A tryptophan on one helix is the most distinctive residue of this site on a DUF2461 domain-containing protein from Nocardioidaceae. Around it, helices, strands and loops supply a mix of nonpolar and charged side chains. The binder is an 83-residue minibinder. Every structure and every effect on binding here is computed, and none is measured.

Target sequence: MDNTKSFWEAHKQVWTDAVKTPMTALTDALAEEFGTPKVFRPYRDVRFAKDKTPYKTHQGAFVAAGPSCGWYVEISARGVRTGGGFYEASGANLARVRESIANEATGKQLQAILAKLEKAGFEIGGETLKTAPRGYDAAHPRIALLRHKSITVGHPIGFDKVIHTPALLDVVRKDWRALKPLVEWVSDRLD

Starting binder: GDEEEISKEEIIAEFKIYINSFFILLSIFPKSSDKSLFPKLKASFKDLIEFFKKFGGGEFKELNDLFSEAAEAYEEFLKRKRR

The predicted pose of the binder on its target:
Amino acid sequence: MDNTKSFWEAHKQVWTDAVKTPMTALTDALAEEFGTPKVFRPYRDVRFAKDKTPYKTHQGAFVAAGPSCGWYVEISARGVRTGGGFYEASGANLARVRESIANEATGKQLQAILAKLEKAGFEIGGETLKTAPRGYDAAHPRIALLRHKSITVGHPIGFDKVIHTPALLDVVRKDWRALKPLVEWVSDRLD
Amino acid sequence: GDEEEISKEEIIAEFKIYINSFFILLSIFPKSSDKSLFPKLKASFKDLIEFFKKFGGGEFKELNDLFSEAAEAYEEFLKRKRR
Repeated sequence: MDNTKSFWEAHKQVWTDAVKTPMTALTDALAEEFGTPKVFRPYRDVRFAKDKTPYKTHQGAFVAAGPSCGWYVEISARGVRTGGGFYEASGANLARVRESIANEATGKQLQAILAKLEKAGFEIGGETLKTAPRGYDAAHPRIALLRHKSITVGHPIGFDKVIHTPALLDVVRKDWRALKPLVEWVSDRLD
Repeated sequence: GDEEEISKEEIIAEFKIYINSFFILLSIFPKSSDKSLFPKLKASFKDLIEFFKKFGGGEFKELNDLFSEAAEAYEEFLKRKRR
């Protein structure tokens, strides 16, 4: 058994094509409905990382709906994960999102969107502040959302039988359609 | 020397990524008019075979089960494609 780093380094290009090509095909199949994909590189520098597994942690792709938002899909040893939402943005765009979260009508709309996604099995996450953002009252009814610097909503489809069937494309499409109200809510607030 | 042996867990994790990649292509091909996908699907399955030959066998029974699942799916696909 040739189980060495030297084997993996020597087959880097074959590995890259084998992992990147299926992701490209998946996102190309969705592009007419959702937009042009960006397929991420499948390797990273691990010289000083705790995880010394080079070129192998995941393969992801993203479809932008605006400067800081869109849809996401990835493959890893854990299976397939779909997602979408709002990621790190300029201070101006974050401020616009926060203004809409604080507003009664648009803020409640976002709450309802996120509640529906959570009920459907999506996980609500993202980077948050520990305290209220500057300019907002810690007692604000939507303070938990206001603390977010990103809103990432994901569905770990996992490594179950459905991803090993011809239905996988349809499952990803269904998830991205379910995420569309969130992605549109965010994109409507961005320049 | 400088070469580190890759753990059993890492081998299994990498094979799962190959498996998931193969099934992505398998799920797309019947729904796509892109004829270049068939050579890519064939290449993906050949990559599974090469990986399995390198690391499969007795001690890696999880790899055997995963490979058997992929091989069965590929054989079924080939039968349907010929029709």

The starting design has no reliably predicted placement on the target. Each mutant is made from the running best and compared with it, and all mutations are in the binder.

Q: How is predicted binding affected by isoleucine 28 to proline with glutamate 69 to aspartate?

A: Negatively. Neither design docks convincingly, so contacts cannot explain the drop. Proline lacks a backbone amide hydrogen and may disrupt the binder's first helix, although the shortened acid in the third helix could also contribute.

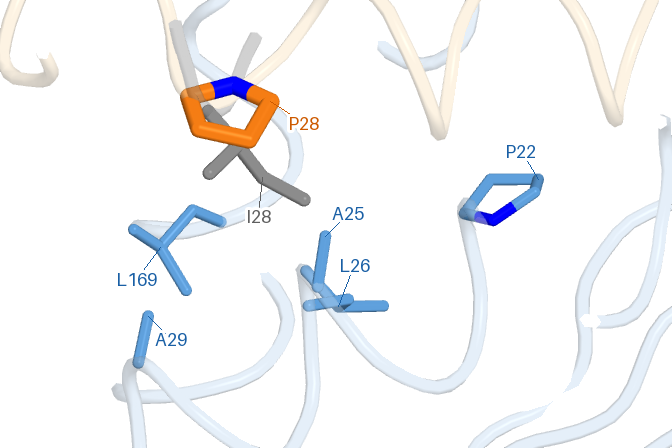
Isoleucine 28 to proline is shown near target Ala25, Leu26 and Leu169, with the old side chain gray, the new one orange and target residues blue. In every panel, a dashed line is a polar contact in that particular model; the discussion ignores those that don't recur across predictions.

Q: Rate isoleucine 6 to glutamate: is it predicted to help, hurt or be neutral?

A: Neutral. A charge replaces a nonpolar side chain in the binder's N-terminal loop, and the placement remains uncertain. The starting design stays.

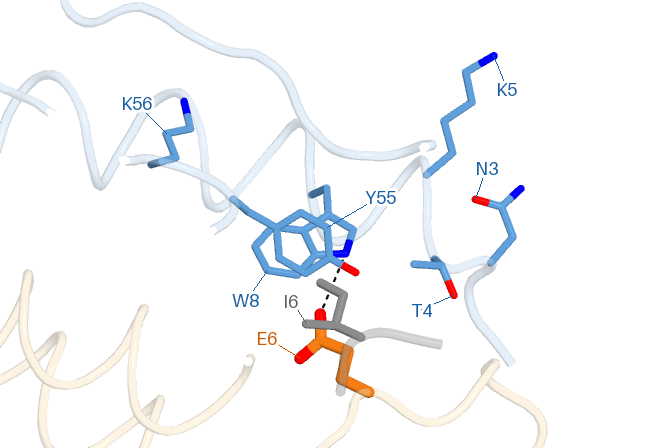
Isoleucine 6 to glutamate is shown with target Lys5, Trp8, Tyr55 and Lys56.

Q: Does the modelled binder bind better with glutamate 5 to isoleucine?

A: No, about the same. The new isoleucine, in the same loop, finds no consistent partner on the target and is not kept.

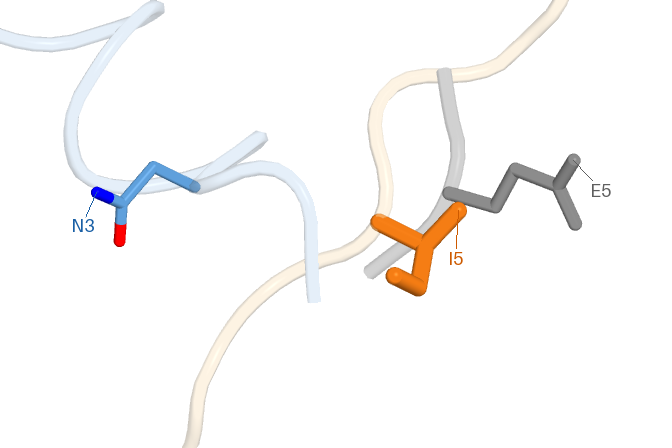
Glutamate 5 to isoleucine is shown with target Asn3.

Q: Is the mutant with isoleucine 17 to leucine and serine 44 to alanine predicted to bind more strongly?

A: Yes, it appears to, and it becomes the running best. With a placement now defined, Leu17 on the first helix nestles against target Trp15, Val19, Thr57, Ile75 and Ser76. Leucine branches farther from the backbone than isoleucine, which may suit both the helix and this largely nonpolar pocket. Ala44 makes no lasting target contact but could stabilize the second helix, so the credit cannot be divided.

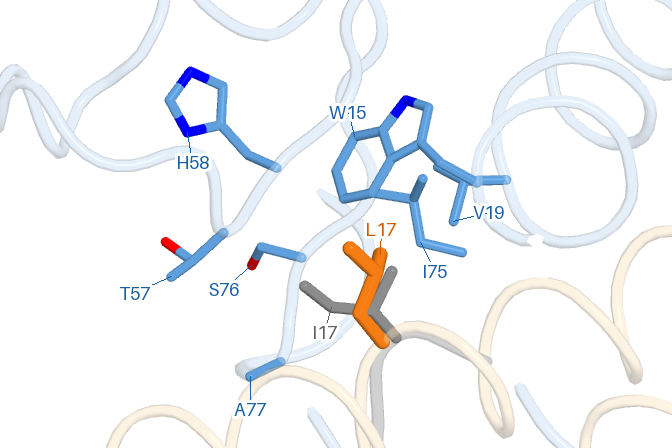
Isoleucine 17 to leucine is shown among target Trp15, Val19, Thr57, Ile75 and Ser76.

Q: Is the serine 21 to glycine mutant a stronger predicted binder than the running best?

A: Yes, much stronger, and it is carried forward. Ser21 rested against target Pro22, whereas Gly21 only grazes Ala18, Pro22 and Ile75. Elsewhere, binder Glu14 and Tyr18 gain hydrogen bonds to target His11, and binder Ile24 reaches target Leu168. Removing the side chain probably lets the first helix settle closer, bringing its neighbours into contact.

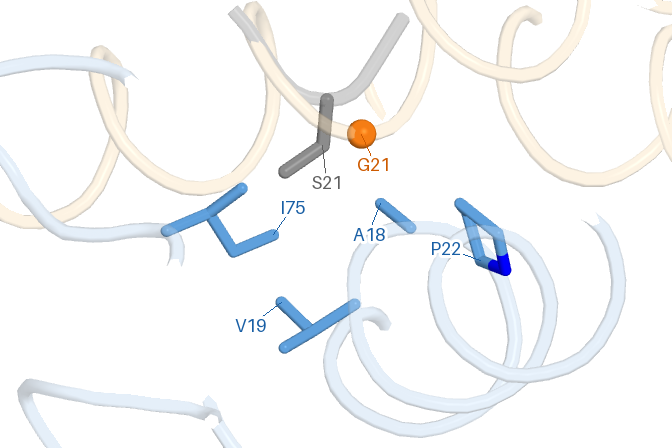
Serine 21 to glycine is shown with target Ala18, Val19, Pro22 and Ile75.

Q: How is computed binding affected by lysine 16 to arginine with isoleucine 28 to valine?

A: Positively, and both are kept. Arg16 retains lysine's contacts with target Ala77 and Phe159 and adds a hydrogen bond to the Ala77 backbone. The smaller Val28 still meets target Ala25 and Leu169 but leaves Leu26. The new bond or an easier fit could explain the gain, which comes despite binder Lys31 approaching the similarly charged target Arg173.

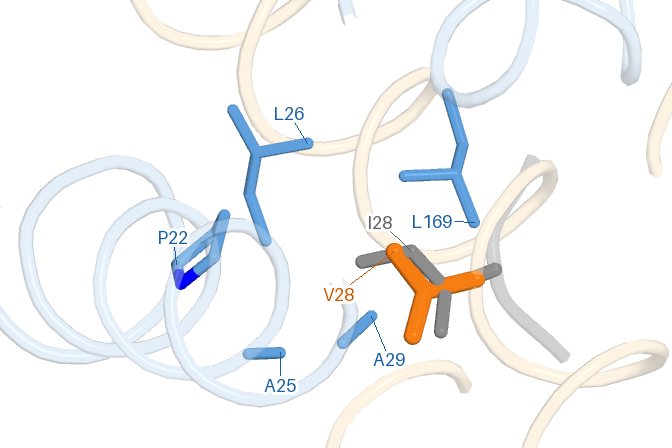
Isoleucine 28 to valine is shown with target Ala25, Leu26 and Leu169.

Q: Rate glutamate 4 to asparagine, glutamate 5 to glycine, asparagine 20 to glutamine and isoleucine 24 to methionine together: help, hurt or neutral in the model?

A: They help, giving a new running best. Positions 4 and 5 stay clear of the target. Asn20 touched target Ile75, Gly79 and Phe159 and hydrogen-bonded to the Ser76 backbone. The longer Gln20 meets Ile75, Val80 and Ile163 and bonds to the Ile163 backbone instead. Flexible Met24 keeps isoleucine's contacts with target Pro22, Leu26, Ile75 and Leu168 and adds Met23, plausibly filling this nonpolar hollow better. Binder Val28 trades target Leu169 for Ala29, and binder Arg16 loses target Ala77, hydrogen bond included. No single mutation can claim the gain.

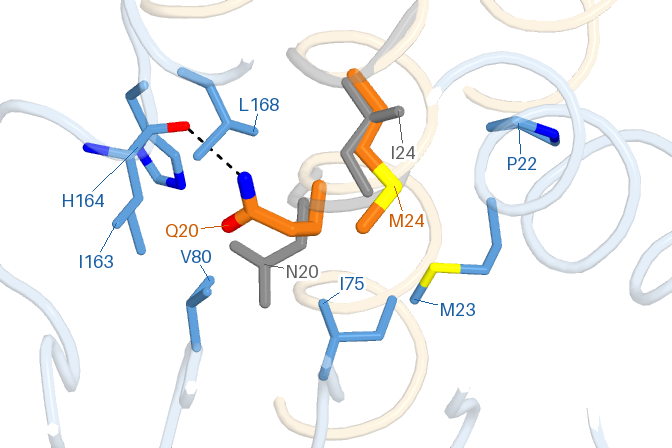
Asparagine 20 to glutamine and isoleucine 24 to methionine are shown with target Pro22, Met23, Ile75, Val80, Ile163 and Leu168.

Q: Is the binder expected to bind better with glutamate 3 to aspartate and isoleucine 6 to alanine?

A: No, about the same. Neither loop position engages the target consistently before or after, and the running best stands.

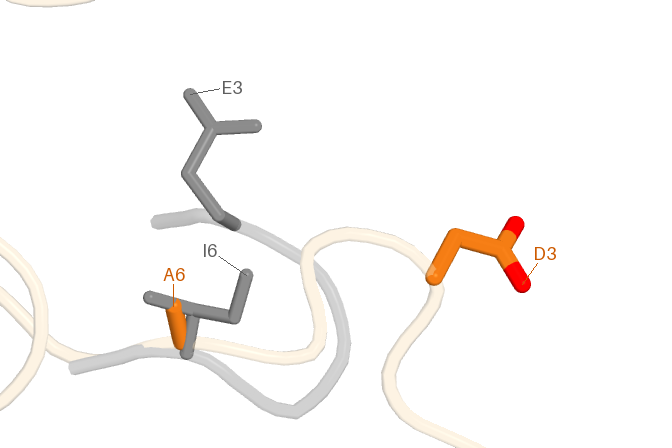
Glutamate 3 to aspartate and isoleucine 6 to alanine are shown with the old binder laid onto the new pose and no target residue near enough to draw.

Q: Is the mutant with leucine 17 to phenylalanine and tyrosine 18 to phenylalanine predicted to bind more strongly?

A: No, it appears far weaker, and no dependable placement remains. Leu17 sat against target Trp15, Thr57, Ile75 and Ser76, and Tyr18 covered target Val14, Ala18 and Val19. A rigid ring may overfill the leucine's pocket, though the loss of tyrosine's hydroxyl could matter too.

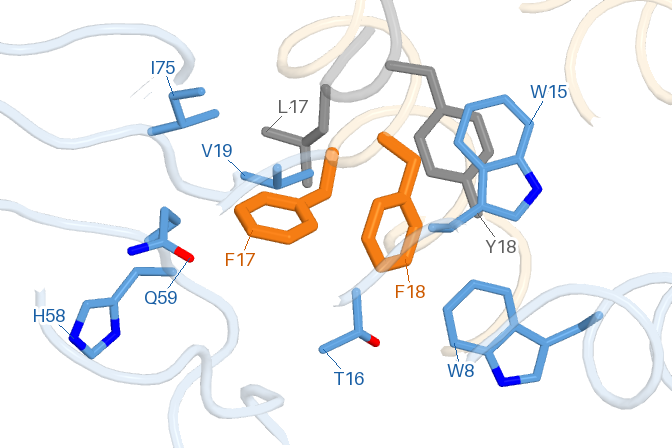
Leucine 17 to phenylalanine and tyrosine 18 to phenylalanine are shown with target Trp15, Val19, His58 and Ile75.

Q: With isoleucine 6 to arginine, glutamate 14 to threonine, leucine 26 to valine and leucine 37 to tryptophan, is the mutant a stronger predicted binder than the running best?

A: No, much weaker. Arg6 stays off the target, and Thr14 brushes target His11 as glutamate did, along with Trp8. Val26 and Trp37 firm up faint contacts with target Pro166 and Ala25, respectively. Binder Tyr18 gains a hydrogen bond to target His11, while binder Glu69 leaves target His164. These contacts do not explain so large a loss. Threonine and valine favor helices less than the residues they replace, so the binder's own fold may suffer.

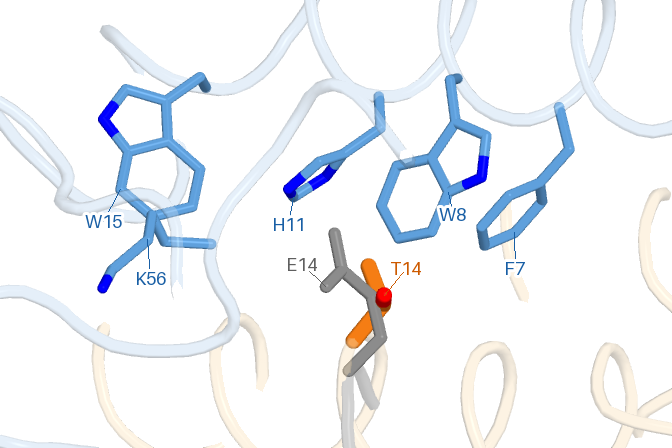
Glutamate 14 to threonine is shown with target Trp8, His11 and Trp15.

Q: How is predicted binding affected by isoleucine 19 to tryptophan?

A: Very negatively. Ile19 leaned on target His164, but Trp19 finds no stable contact, and the binder shifts. New contacts form, including binder Tyr18 with target Trp15, but binder Leu17, Met24 and Lys31 lose target Trp15, Ile75 and Leu169, respectively. The bulky ring apparently cannot be accommodated in the original arrangement.

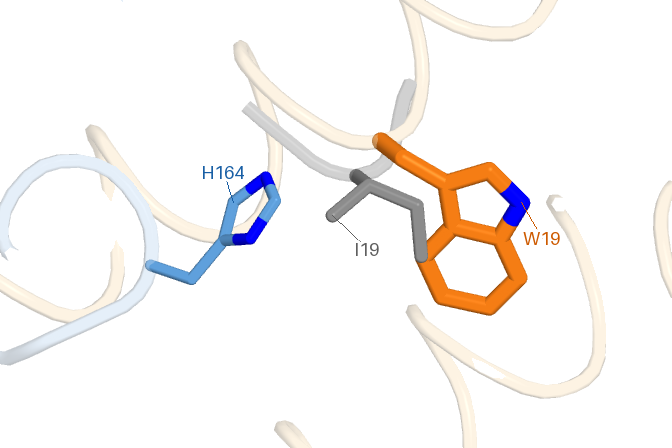
Isoleucine 19 to tryptophan is shown with target His164.

Q: Rate glutamate 3 to leucine, isoleucine 6 to glutamate, alanine 13 to leucine and methionine 24 to lysine together: predicted to help, hurt or be neutral?

A: They hurt badly, leaving the placement uncertain. The likeliest cause is Lys24, which would bury a charge where methionine met target Pro22, Met23, Leu26, Ile75 and Leu168. Leu13 might also crowd target Ala77, which alanine only skimmed. The two loop positions had no regular contacts to lose.

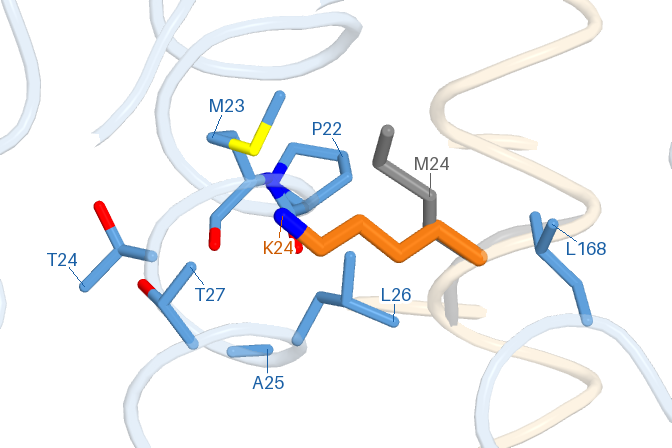
Methionine 24 to lysine is shown with the mutant laid onto the earlier design's pose, near target Pro22, Met23, Leu26 and Leu168.

Q: Does the modelled binder bind better with asparagine 4 to proline, leucine 17 to isoleucine, tyrosine 18 to phenylalanine and glutamine 20 to asparagine?

A: No, far worse. Pro4 stays off the target. Ile17 keeps target Thr57 and Ser76 but loses Trp15 and Ile75, and Phe18 keeps only target Ala18. Asn20 still touches target Ile75 but loses Val80 and Ile163, hydrogen-bonding to His164 instead. The binder shifts, its Ile11 meeting the target's N-terminal region while its Ile19 and Phe23 leave target His164 and Thr165. A poorer fit at 17 and 18 is a plausible cause, though not an isolated one.

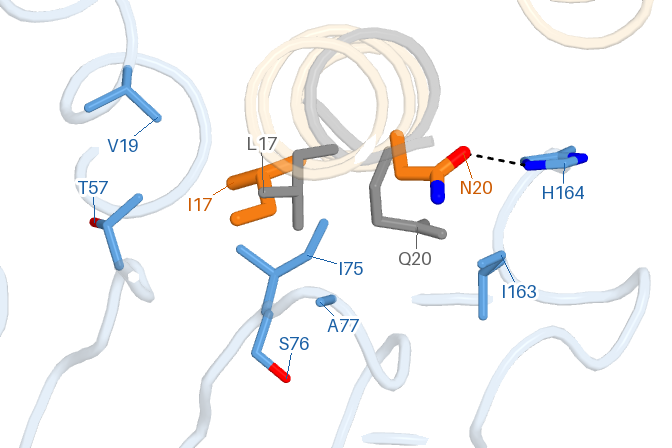
Leucine 17 to isoleucine and glutamine 20 to asparagine are shown with target Thr57, Ile75, Ser76, Ile163 and His164.

Q: Is the mutant with arginine 16 to leucine and leucine 25 to tryptophan predicted to bind more strongly?

A: No, it appears much weaker and has no trustworthy placement. Arg16 lay against target Phe159, and Leu25 against target Pro22. Tryptophan may be too large where the helices approach closely, or position 16 may need a long, charged side chain.

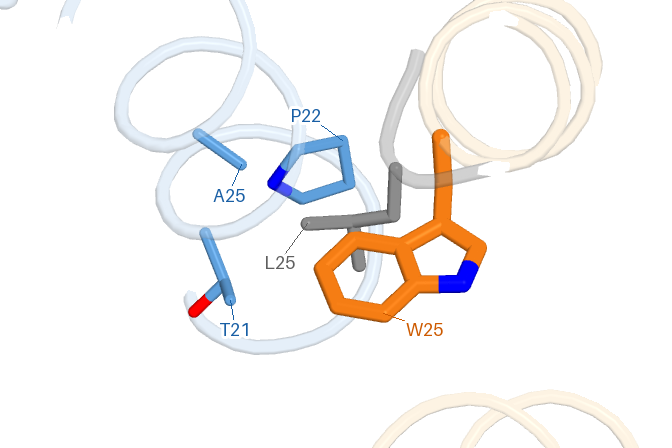
Leucine 25 to tryptophan is shown with target Thr21, Pro22 and Ala25.

Q: Is the aspartate 2 to lysine mutant a stronger predicted binder than the running best?

A: No, equivalent. The charge reversal falls in the N-terminal loop, where neither residue holds on to the target, and it is not adopted.

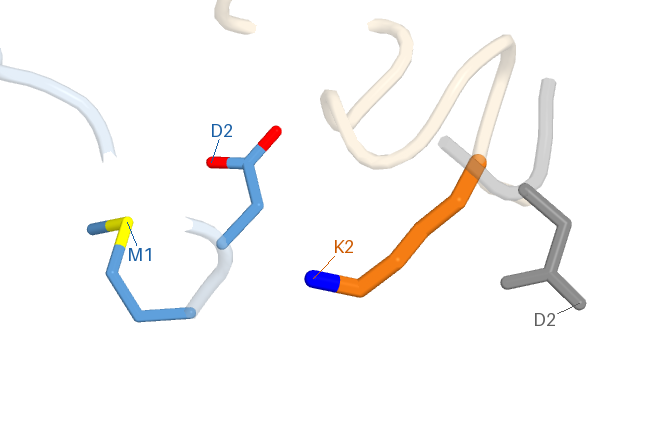
Aspartate 2 to lysine is shown with target Met1 and Asp2.

Q: How is computed binding affected by glutamine 20 to asparagine with aspartate 47 to arginine?

A: It isn't, really, so the running best stays. On the second helix, Asp47 sat near the similarly charged target Asp17. Arg47 forms a salt bridge with it and touches target Gln13 and Val14. Asn20 gives up target Val80 and Ile163 but hydrogen-bonds to His164 and the Ser76 backbone. Binder Arg16, Leu17 and Tyr18 gain contacts, while binder Ile19, Phe23 and Ser27 lose target His164, Thr165 and Leu169, respectively. Gains and losses may cancel. The result also suggests that Asn20 alone did not cause the earlier four-mutation mutant's large drop.

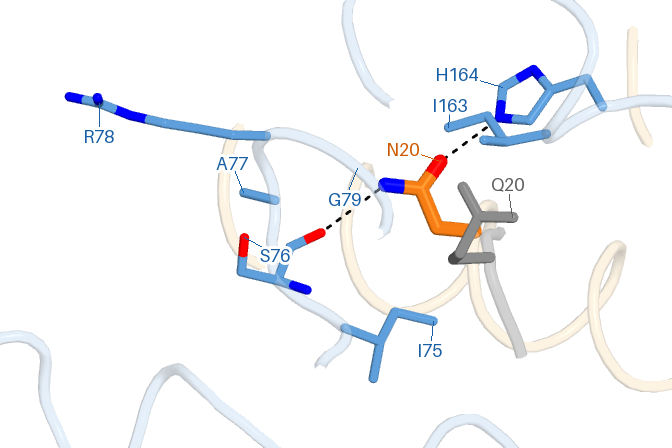
Glutamine 20 to asparagine is shown with target Ile75, Ser76, Ile163 and His164.

Q: Rate arginine 16 to isoleucine with leucine 25 to phenylalanine: expected to help, hurt or be neutral?

A: They hurt greatly, and the binder no longer docks reliably. Once again the arginine at target Phe159 becomes nonpolar while the leucine at target Pro22 becomes aromatic. The pairing fares poorly both times, but its two halves cannot be separated.

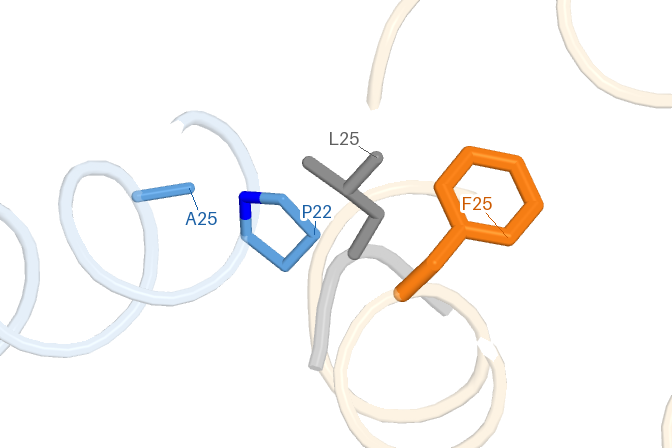
Leucine 25 to phenylalanine is shown with target Pro22 and Ala25.

Q: Is the binder predicted to bind better with glutamate 14 to isoleucine and leucine 25 to glutamine?

A: No, much worse. Glu14 lightly touched target His11, whereas Ile14 meets target Tyr55, as does binder Ile6 in a shifted pose. Gln25 still touches target Pro22, but binder Phe23, Met24 and Lys31 lose target Thr165, Leu26 and Leu169, respectively. A new nonpolar patch may draw the binder out of position, or polar glutamine may suit the proline ring less than leucine does.

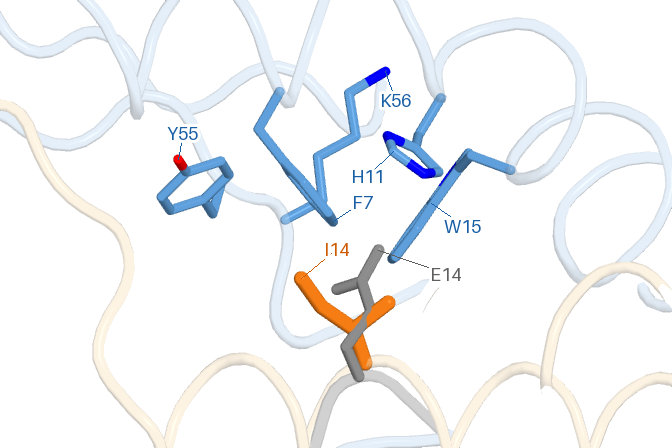
Glutamate 14 to isoleucine is shown with target His11, Trp15 and Tyr55.

The overall best is the mutant that introduced Asn4, Gly5, Gln20 and Met24, on top of Arg16, Leu17, Gly21, Val28 and Ala44. It is predicted to bind far better than the start, with a confidently modelled interface.

Final binder: GDENGISKEEIIAEFRLYIQGFFMLLSVFPKSSDKSLFPKLKAAFKDLIEFFKKFGGGEFKELNDLFSEAAEAYEEFLKRKRR

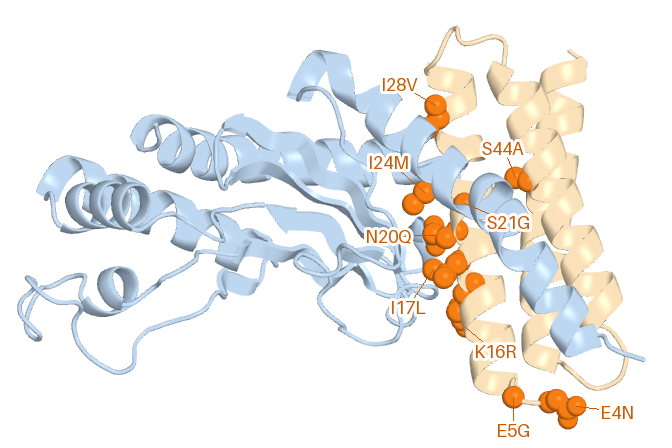
The whole final complex is shown with the target pale blue, the binder pale orange and the side chains that differ from the start as orange spheres.

The predictions favor a binder whose first helix lies close along the target. They favor leucine at binder position 17 against target Trp15 and Ile75, glycine at 21 facing target Pro22, and a nonpolar residue such as methionine at 24 among target Met23, Leu26 and Leu168. Around this core, the best model places binder Arg16 on target Phe159, Tyr18 over target Val14, Ala18 and Val19, Ile19 and Phe23 on target His164, Leu25 on target Pro22, and Val28 by target Leu26 and Ala29. Polar support comes from binder Gln20 and Ser27 bonding to the backbones of target Ile163 and Leu169, binder Lys31 pairing with target Asp170, and binder Glu69 bonding to target His164.

The clearest thing to avoid is tryptophan at 19. On the weaker evidence of combined mutations, the predictions also disfavor phenylalanine or isoleucine at 17, phenylalanine at 18, a charge at 24, proline at 28, and replacing Glu14, Arg16 or Leu25. Changes confined to the N-terminal loop make little predicted difference.